Substitutions in a minibinder against thioredoxin

Target, thioredoxin: MTDPRFDPAAVFQVFGMRHVDTEGFDAAVVQAPGEDLRCVFLWRQDCYNCNLFKQAALLHQETLLNLGLTWFEADVYADEPLGRRFSLHGVPTFVLYRAGKRLGRITGWPGLPQFTAAILRLQDPNAENSSKAS

Starting minibinder, 82 residues: HLSKDRYEEFYFIVEDEDGKSALAYLKIEGDWVMLVLENKKGERDIFHQKFYGDDDDDDDLSALEIYEFLYKKWIKMYLKQL

The two are predicted to dock like this:
């Protein structure tokens, strides 16, 4: 038996990840009022990189919590229509919404520094710095 | 494989034969490559690829070789789904 504090499934409770499925997705993620940044963690069982994300998230809880994300999750093996909605190229995939607008997504788990930078980029409407400096 | 000191940025447009297009941003930083594809709605898909180097010599991939790898892996399908 593994130590509960090393169980990757603990990530769902630690981050308060709300489960969503095909029928509930729009109401919970898109149409629900608020200006919070919503991150949908799309995963499946037997996914090595999904478990790497879960382990990193448990190890670095404060760093990820400080991003201010409202977390949702779906097992896209158990809910195939939801996975098809996003035309996934693989899991994990993180889809970002704010105020009813899809900001984009992050495909794969590249580790904490790269993920953090990607989240900050998706929040910044001027993240394409070429128009600013050059 | 990429050298650890490498830093390059590219801004361009990707387009398929059906006229579908997206804005592309490619950053090469050390052994990591980040590709950002933005559709006309402003939605951004972010992809990361690590290129493991075994040496620090003349085996570095060119930006064109990196682009061709990313095209086959992600860009082609991304454009088809637009």
């Amino acid at each position: 038996m593994t130590d509960p504090r090393f169980d990757p499934a603990a990530v769902f409770q630690v981050f308060g990840m709300r489960h969503v499925d095909t029928e509930g997705f729009d109401a919970a993620v898109v149409q629900a009022p608020g200006e919070d940044l919503r991150c949908v963690f799309l995963w499946r069982q037997d996914c090595y990189n999904c478990n790497l994300f879960k382990q990193a998230a448990l190890l670095h809880q404060e760093t990820l919590l400080n991003l201010g994300l409202t977390w949702f999750e779906a097992d896209v093996y158990a809910d195939e229509p939801l996975g098809r909605r996003f035309s996934l190229h693989g899991v994990p995939t993180f889809v970002l919404y704010r105020a009813g607008k899809r900001l984009g997504r992050i495909t794969g788990w590249p580790g904490l520094p790269q993920f953090t930078a990607a989240i900050l980029r998706l929040q910044d409407p001027n993240a394409e710095n070429s128009s600013k400096a050059s | 494989h990429l050298s650890k000191d490498r830093y390059e940025e590219f801004y361009f447009i990707v387009e398929d034969e059906d006229g579908k297009s997206a804005l592309a941003y490619l950053k090469i930083e050390g052994d990591w490559v980040m590709l950002v594809l933005e559709n006309k709605k402003g939605e951004r898909d972010i992809f990361h690829q690590k290129f493991y180097g075994d040496d620090d010599d003349d085996d570095d991939l060119s930006a064109l070789e990196i682009y061709e790898f990313l095209y086959k892996k992600w860009i082609k399908m991304y454009l088809k789904q637009l």

The site combines a target strand, R102 to T107, with a target helix bearing Q114, A118, R121 and L122, and nearby loops. Binder strand 4 pairs with the target strand through the backbones of R44 and I46. Other binder strands reach the target helix, and binder helix 2 lies against target H89. All structures and changes in binding described here are computed predictions, not measurements.

Each trial makes substitutions in the best binder so far, called the incumbent, and is compared with it.

Q: In trial 1, what does W32N in binder strand 3 do?

A: The predicted effect is strongly negative. The tryptophan rests against target P110 and Q114, whereas the asparagine variant cannot be placed on the target with confidence. A small polar side chain probably cannot replace the broad ring. The starting design remains the incumbent.

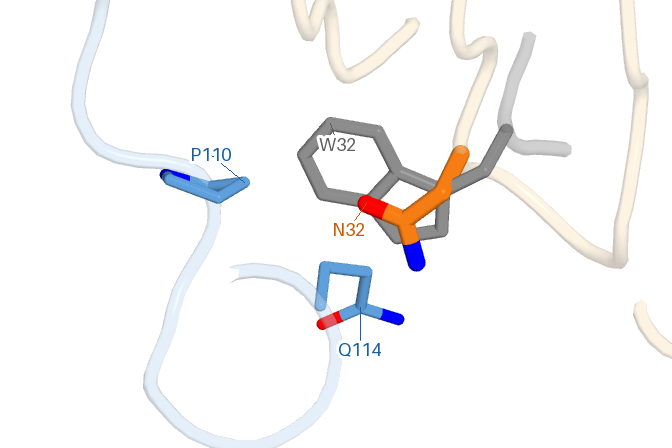
W32N beside target P110 and Q114, with the old side chain gray, the new one orange and target residues blue. The close-ups each come from a single predicted structure, whose polar contacts are dashed; some don't hold up in repeat predictions, and the text doesn't count them.

Q: Trial 2 combines D45L and F47W in strand 4. How does the pair fare?

A: The variant is predicted to bind far more weakly and is dropped. Binder D45 forms a salt bridge with target R105, and binder F47 lies against target T107. No reliable arrangement emerges after the change. Losing the charge pair or enlarging the ring could be responsible, but the trial does not separate them.

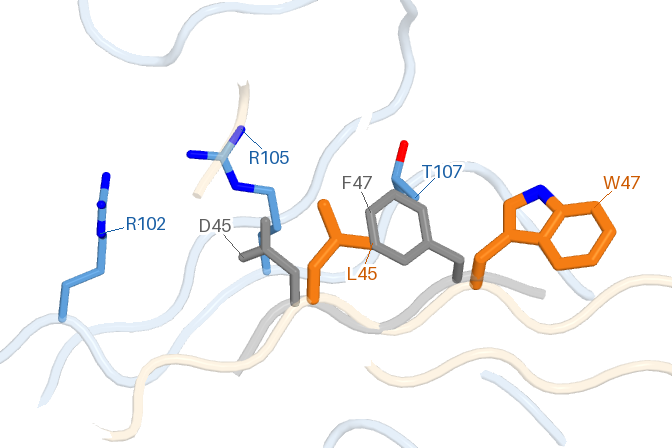
D45L and F47W with target R102, R105 and T107.

Q: What follows from L23K, in strand 2, in trial 3?

A: The predicted effect is positive, and L23K is carried forward. The leucine has no lasting contact with the target, while the lysine just reaches target N129 and S130. A long side chain with a charged tip plausibly suits these polar neighbors, though such light contact is only a partial explanation.

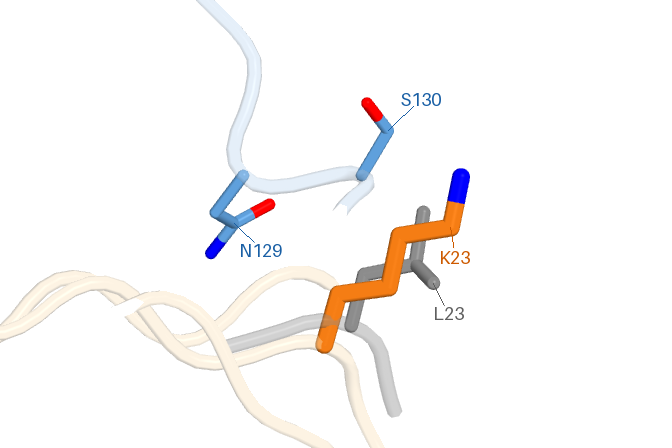
L23K with target N129 and S130.

Q: Trial 4 makes W74T in helix 2. What happens?

A: Predicted binding is essentially unchanged, so the incumbent stays. Its tryptophan leans on target H89, which the threonine only grazes. That contact appears to contribute little overall.

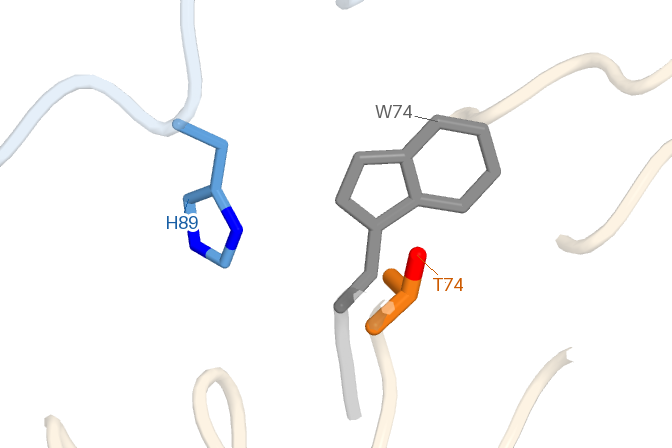
W74T with target H89.

Q: How do F12V in strand 1 and A24S in strand 2 act together in trial 5?

A: Binding is predicted to be weaker, and neither is kept. Neither position touches the target consistently before or after, so the contacts do not explain the result. An effect on the binder's own sheet is possible, from either substitution or both.

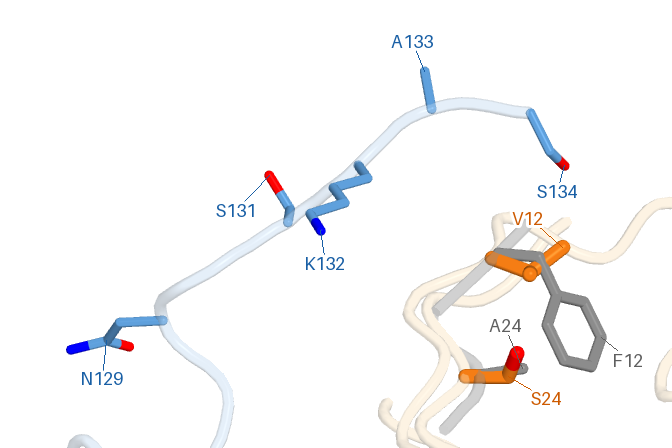
F12V and A24S with target N129, S131, K132, A133 and S134.

Q: Trial 6 makes I46L in strand 4. What is the outcome?

A: The predicted effect is large and negative, and isoleucine stays. Binder I46 makes backbone hydrogen bonds with target R105 and T107 while its side chain nestles against target I106, A118 and L122. With leucine, the binder's placement becomes uncertain. The two residues are the same size, but isoleucine branches closer to the backbone and favors strands, which may matter for both pairing and fit.

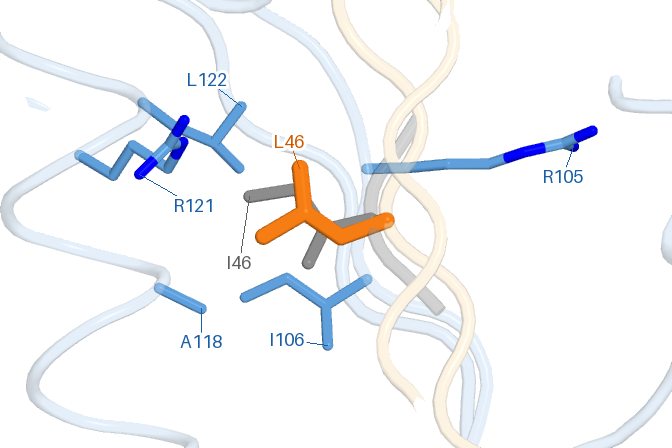
I46L with target R105, I106, A118, R121 and L122.

Q: What does E43K, also in strand 4, do in trial 7?

A: Much weaker binding is predicted, so the incumbent stands. The glutamate lies against target R102, and the lysine variant yields no trustworthy complex. Repulsion between lysine and that arginine is a likely cause.

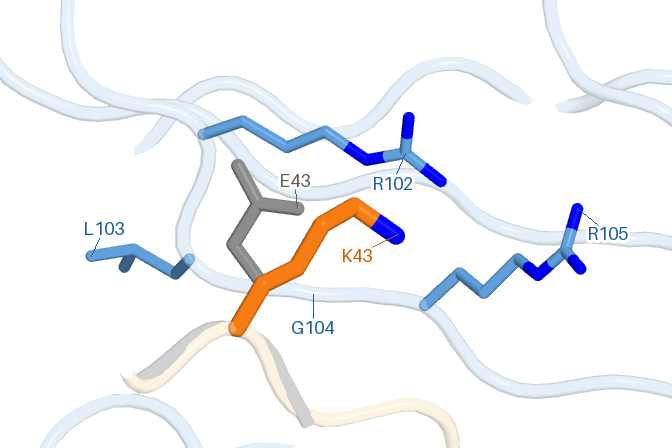
E43K, laid onto the earlier design's pose, with target R102, L103, G104 and R105.

Q: Trial 8 tries W32F in strand 3. How does it compare?

A: The predicted effect is negative, and tryptophan is retained. Phenylalanine keeps the contact with target Q114 but loses the one with target P110. The setback is milder than with asparagine, suggesting that a smaller aromatic ring does part of the job.

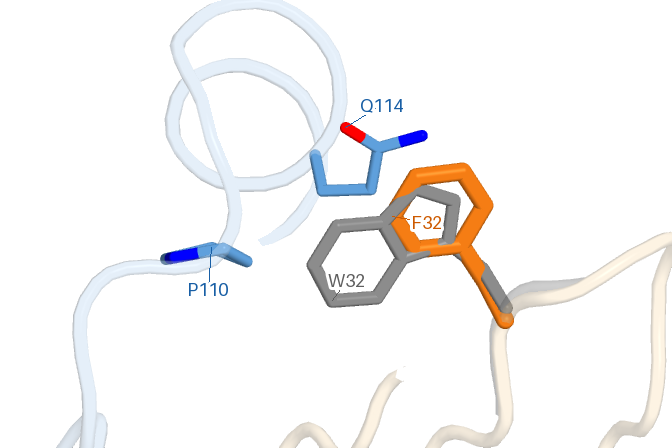
W32F with target P110 and Q114.

Q: What comes of H48F in strand 4 with F69I in helix 2, in trial 9?

A: This variant is predicted to bind more tightly, and both substitutions join the incumbent. Histidine at position 48 touches target P110 and Q114; phenylalanine keeps these and adds target I106 and A118. Binder E38 and R44 also come to rest against target E128. Binder position 69 makes no persistent contact in either form. Fuller coverage of a largely nonpolar patch by F48 is a reasonable explanation, but neither substitution is tested alone.

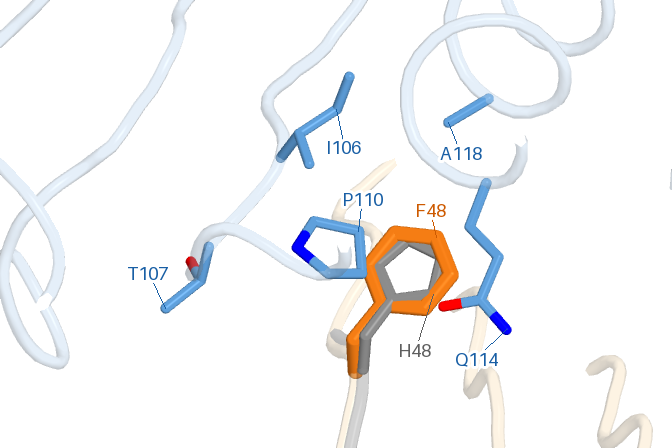
H48F with target I106, T107, P110, Q114 and A118.

Q: Trial 10 makes Y25M in strand 2. What is the effect?

A: It is predicted to be strongly negative, and the variant is set aside. The tyrosine lies against target R121, which methionine scarcely reaches. Binder K23 loses a hydrogen bond to target N129, and binder V36 loses contact with target E128. New hydrogen bonds, from binder E38 to target N129 and from binder R44 to the backbone of target P125, apparently do not compensate. A flat ring may support the arginine better than a flexible chain does.

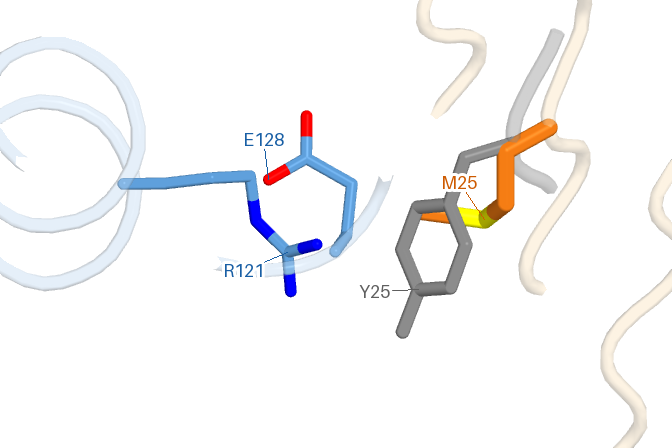
Y25M with target R121 and E128.

Q: How does E43M in strand 4 fare in trial 11?

A: The variant is predicted to bind more weakly and is not adopted. Methionine still touches target R102, and a close approach of like charges between binder E38 and target E128 disappears, so contacts alone do not explain the loss. Charge may: beside target R102, negative glutamate does best, neutral methionine worse and positive lysine far worse.

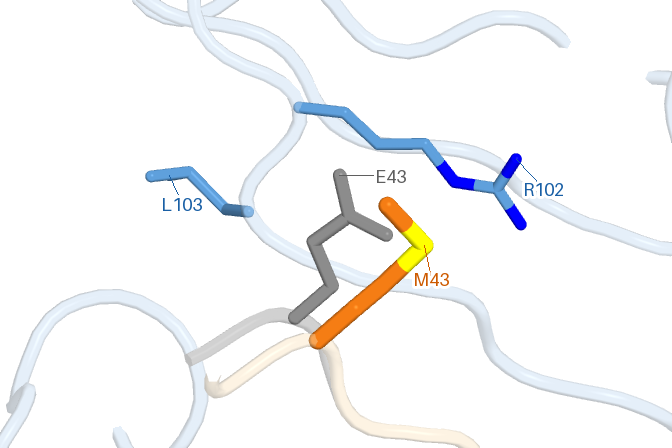
E43M with target R102 and L103.

Q: Trial 12 pairs Y25D in strand 2 with W32E in strand 3. What results?

A: The predicted effect is heavily negative, leaving the incumbent in place. The aspartate keeps tyrosine's contact with target R121 and adds a salt bridge, but the glutamate only brushes target P110 and Q114, where tryptophan sits closely. Binder F48 gains a backbone hydrogen bond with target T107, while binder Y11 leaves target E128 and S130 and binder K23 loses its bond to target N129. The new polar contacts seem not to repay the loss of both rings, though each substitution's share is unknown.

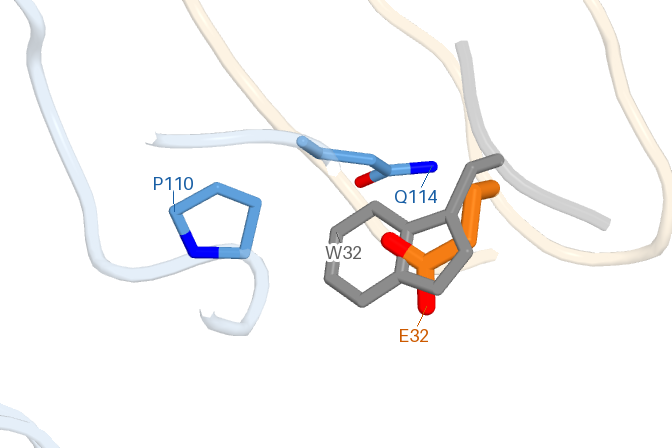
W32E with target P110 and Q114.

Q: In trial 13, what do W32D in strand 3 and R44K in strand 4 do?

A: Far weaker binding is predicted, and both are discarded. The aspartate hydrogen-bonds to target Q114 but lacks tryptophan's contact with target P110. Binder R44 pairs with the backbone of target L103 and R105, hydrogen-bonds to the backbone of target R121, L122 and D124, and forms a salt bridge with target E128. Lysine retains only the pairing with target R105 and packing against target L122, probably because it lacks arginine's fan of hydrogen bond donors. Binder Y11 also loses contacts, while binder F48 again bonds to target T107. The loss cannot be assigned to one substitution.

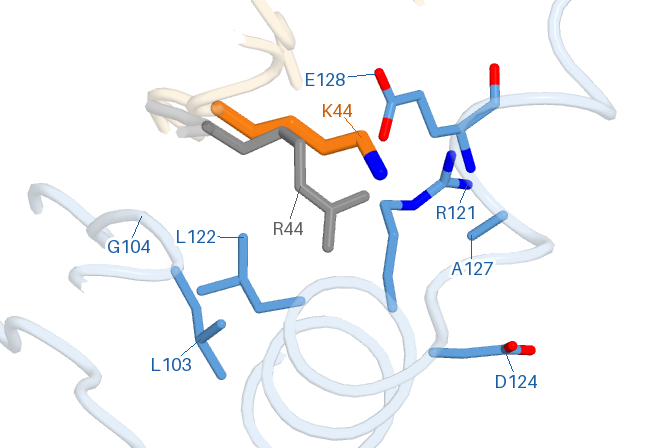
R44K with target L103, G104, R121, L122, D124, A127 and E128.

Q: Trial 14 makes W74F in helix 2. How does it turn out?

A: The predicted effect is positive, and W74F enters the incumbent. Tryptophan touches target H89, whereas phenylalanine has no sustained target contact, so the interface does not explain the gain. Together with the neutral threonine result, this suggests that the contact is dispensable and that phenylalanine may fit better within the binder.

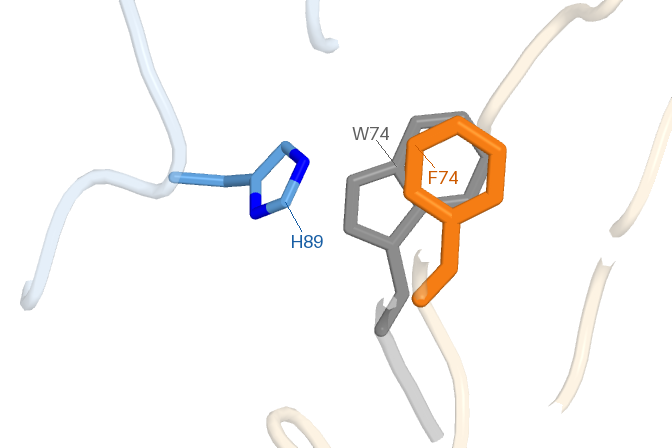
W74F with target H89.

Q: Trial 15 applies W32N in strand 3 to the present incumbent. What happens?

A: The variant is predicted to bind much more weakly, as in trial 1, and is rejected. Here the asparagine can be located, and it hardly meets target P110 and Q114. Binder Y11 loses contact with target E128, while binder E43 gains a salt bridge with target R102 and binder F48 a backbone bond with target T107. Every replacement tried at position 32 is consistent with a need for tryptophan's broad surface.

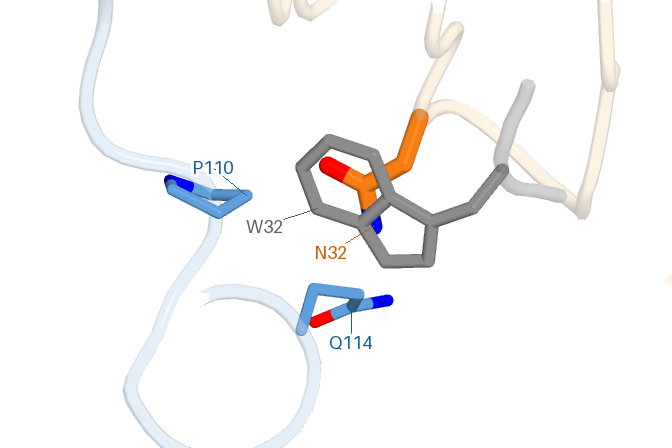
W32N with target P110 and Q114.

Q: What does V36Y, in strand 3, do in trial 16?

A: A large negative effect is predicted, so valine stays. Valine sits against target E128, whereas tyrosine meets target R121 instead. Binder E38 and R44 lose their packing against target E128, and binder K23 its bond to target N129, suggesting that the bulky ring displaces this part of the target. The backbone bond between binder F48 and target T107 appears again without rescuing the variant.

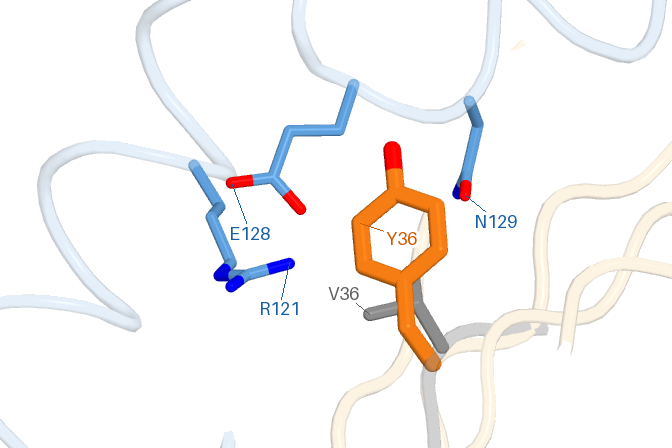
V36Y with target R121, E128 and N129.

The best design overall comes from trial 14 and carries L23K, H48F, F69I and W74F. It is predicted to bind far more tightly than the starting design, with a confidently modelled interface.

Final sequence: HLSKDRYEEFYFIVEDEDGKSAKAYLKIEGDWVMLVLENKKGERDIFFQKFYGDDDDDDDLSALEIYEILYKKFIKMYLKQL

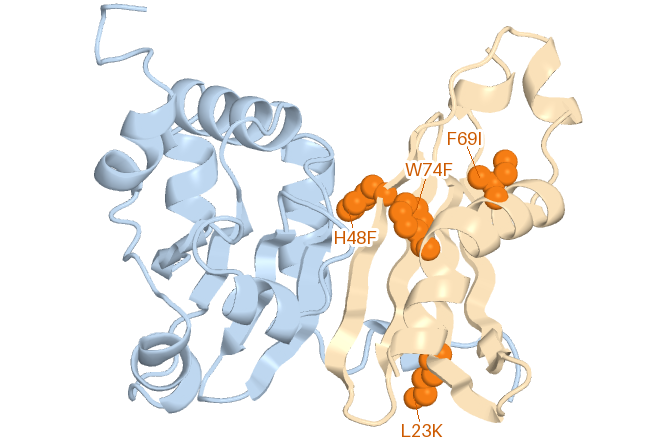
The whole final complex, with the target pale blue, the binder pale orange and side chains that differ from the start as orange spheres.

Against this target, the predictions favor a binder strand that pairs with target L103 to T107. On that strand they favor arginine at 44 to reach the target backbone and E128, isoleucine at 46 against target I106, A118 and L122, and glutamate at 43 beside target R102. Aspartate at 45, bridging to target R102 and R105, and phenylalanines at 47 and 48 complete the strand, although the evidence for these and for binder R44 comes from paired substitutions.

Around the strand, the predictions favor tryptophan at 32 across target P110 and Q114, tyrosine at 25 against target R121, compact valine at 36 by target E128, and lysine at 23 near target N129. Phenylalanine at 74 is preferred without any steady target contact. They disfavor smaller side chains at binder position 32, loss of the ring at 25, a bulky ring at 36, neutral or positive residues at 43 and even leucine at 46. An added hydrogen bond or salt bridge is no assurance of tighter predicted binding when established packing is lost with it.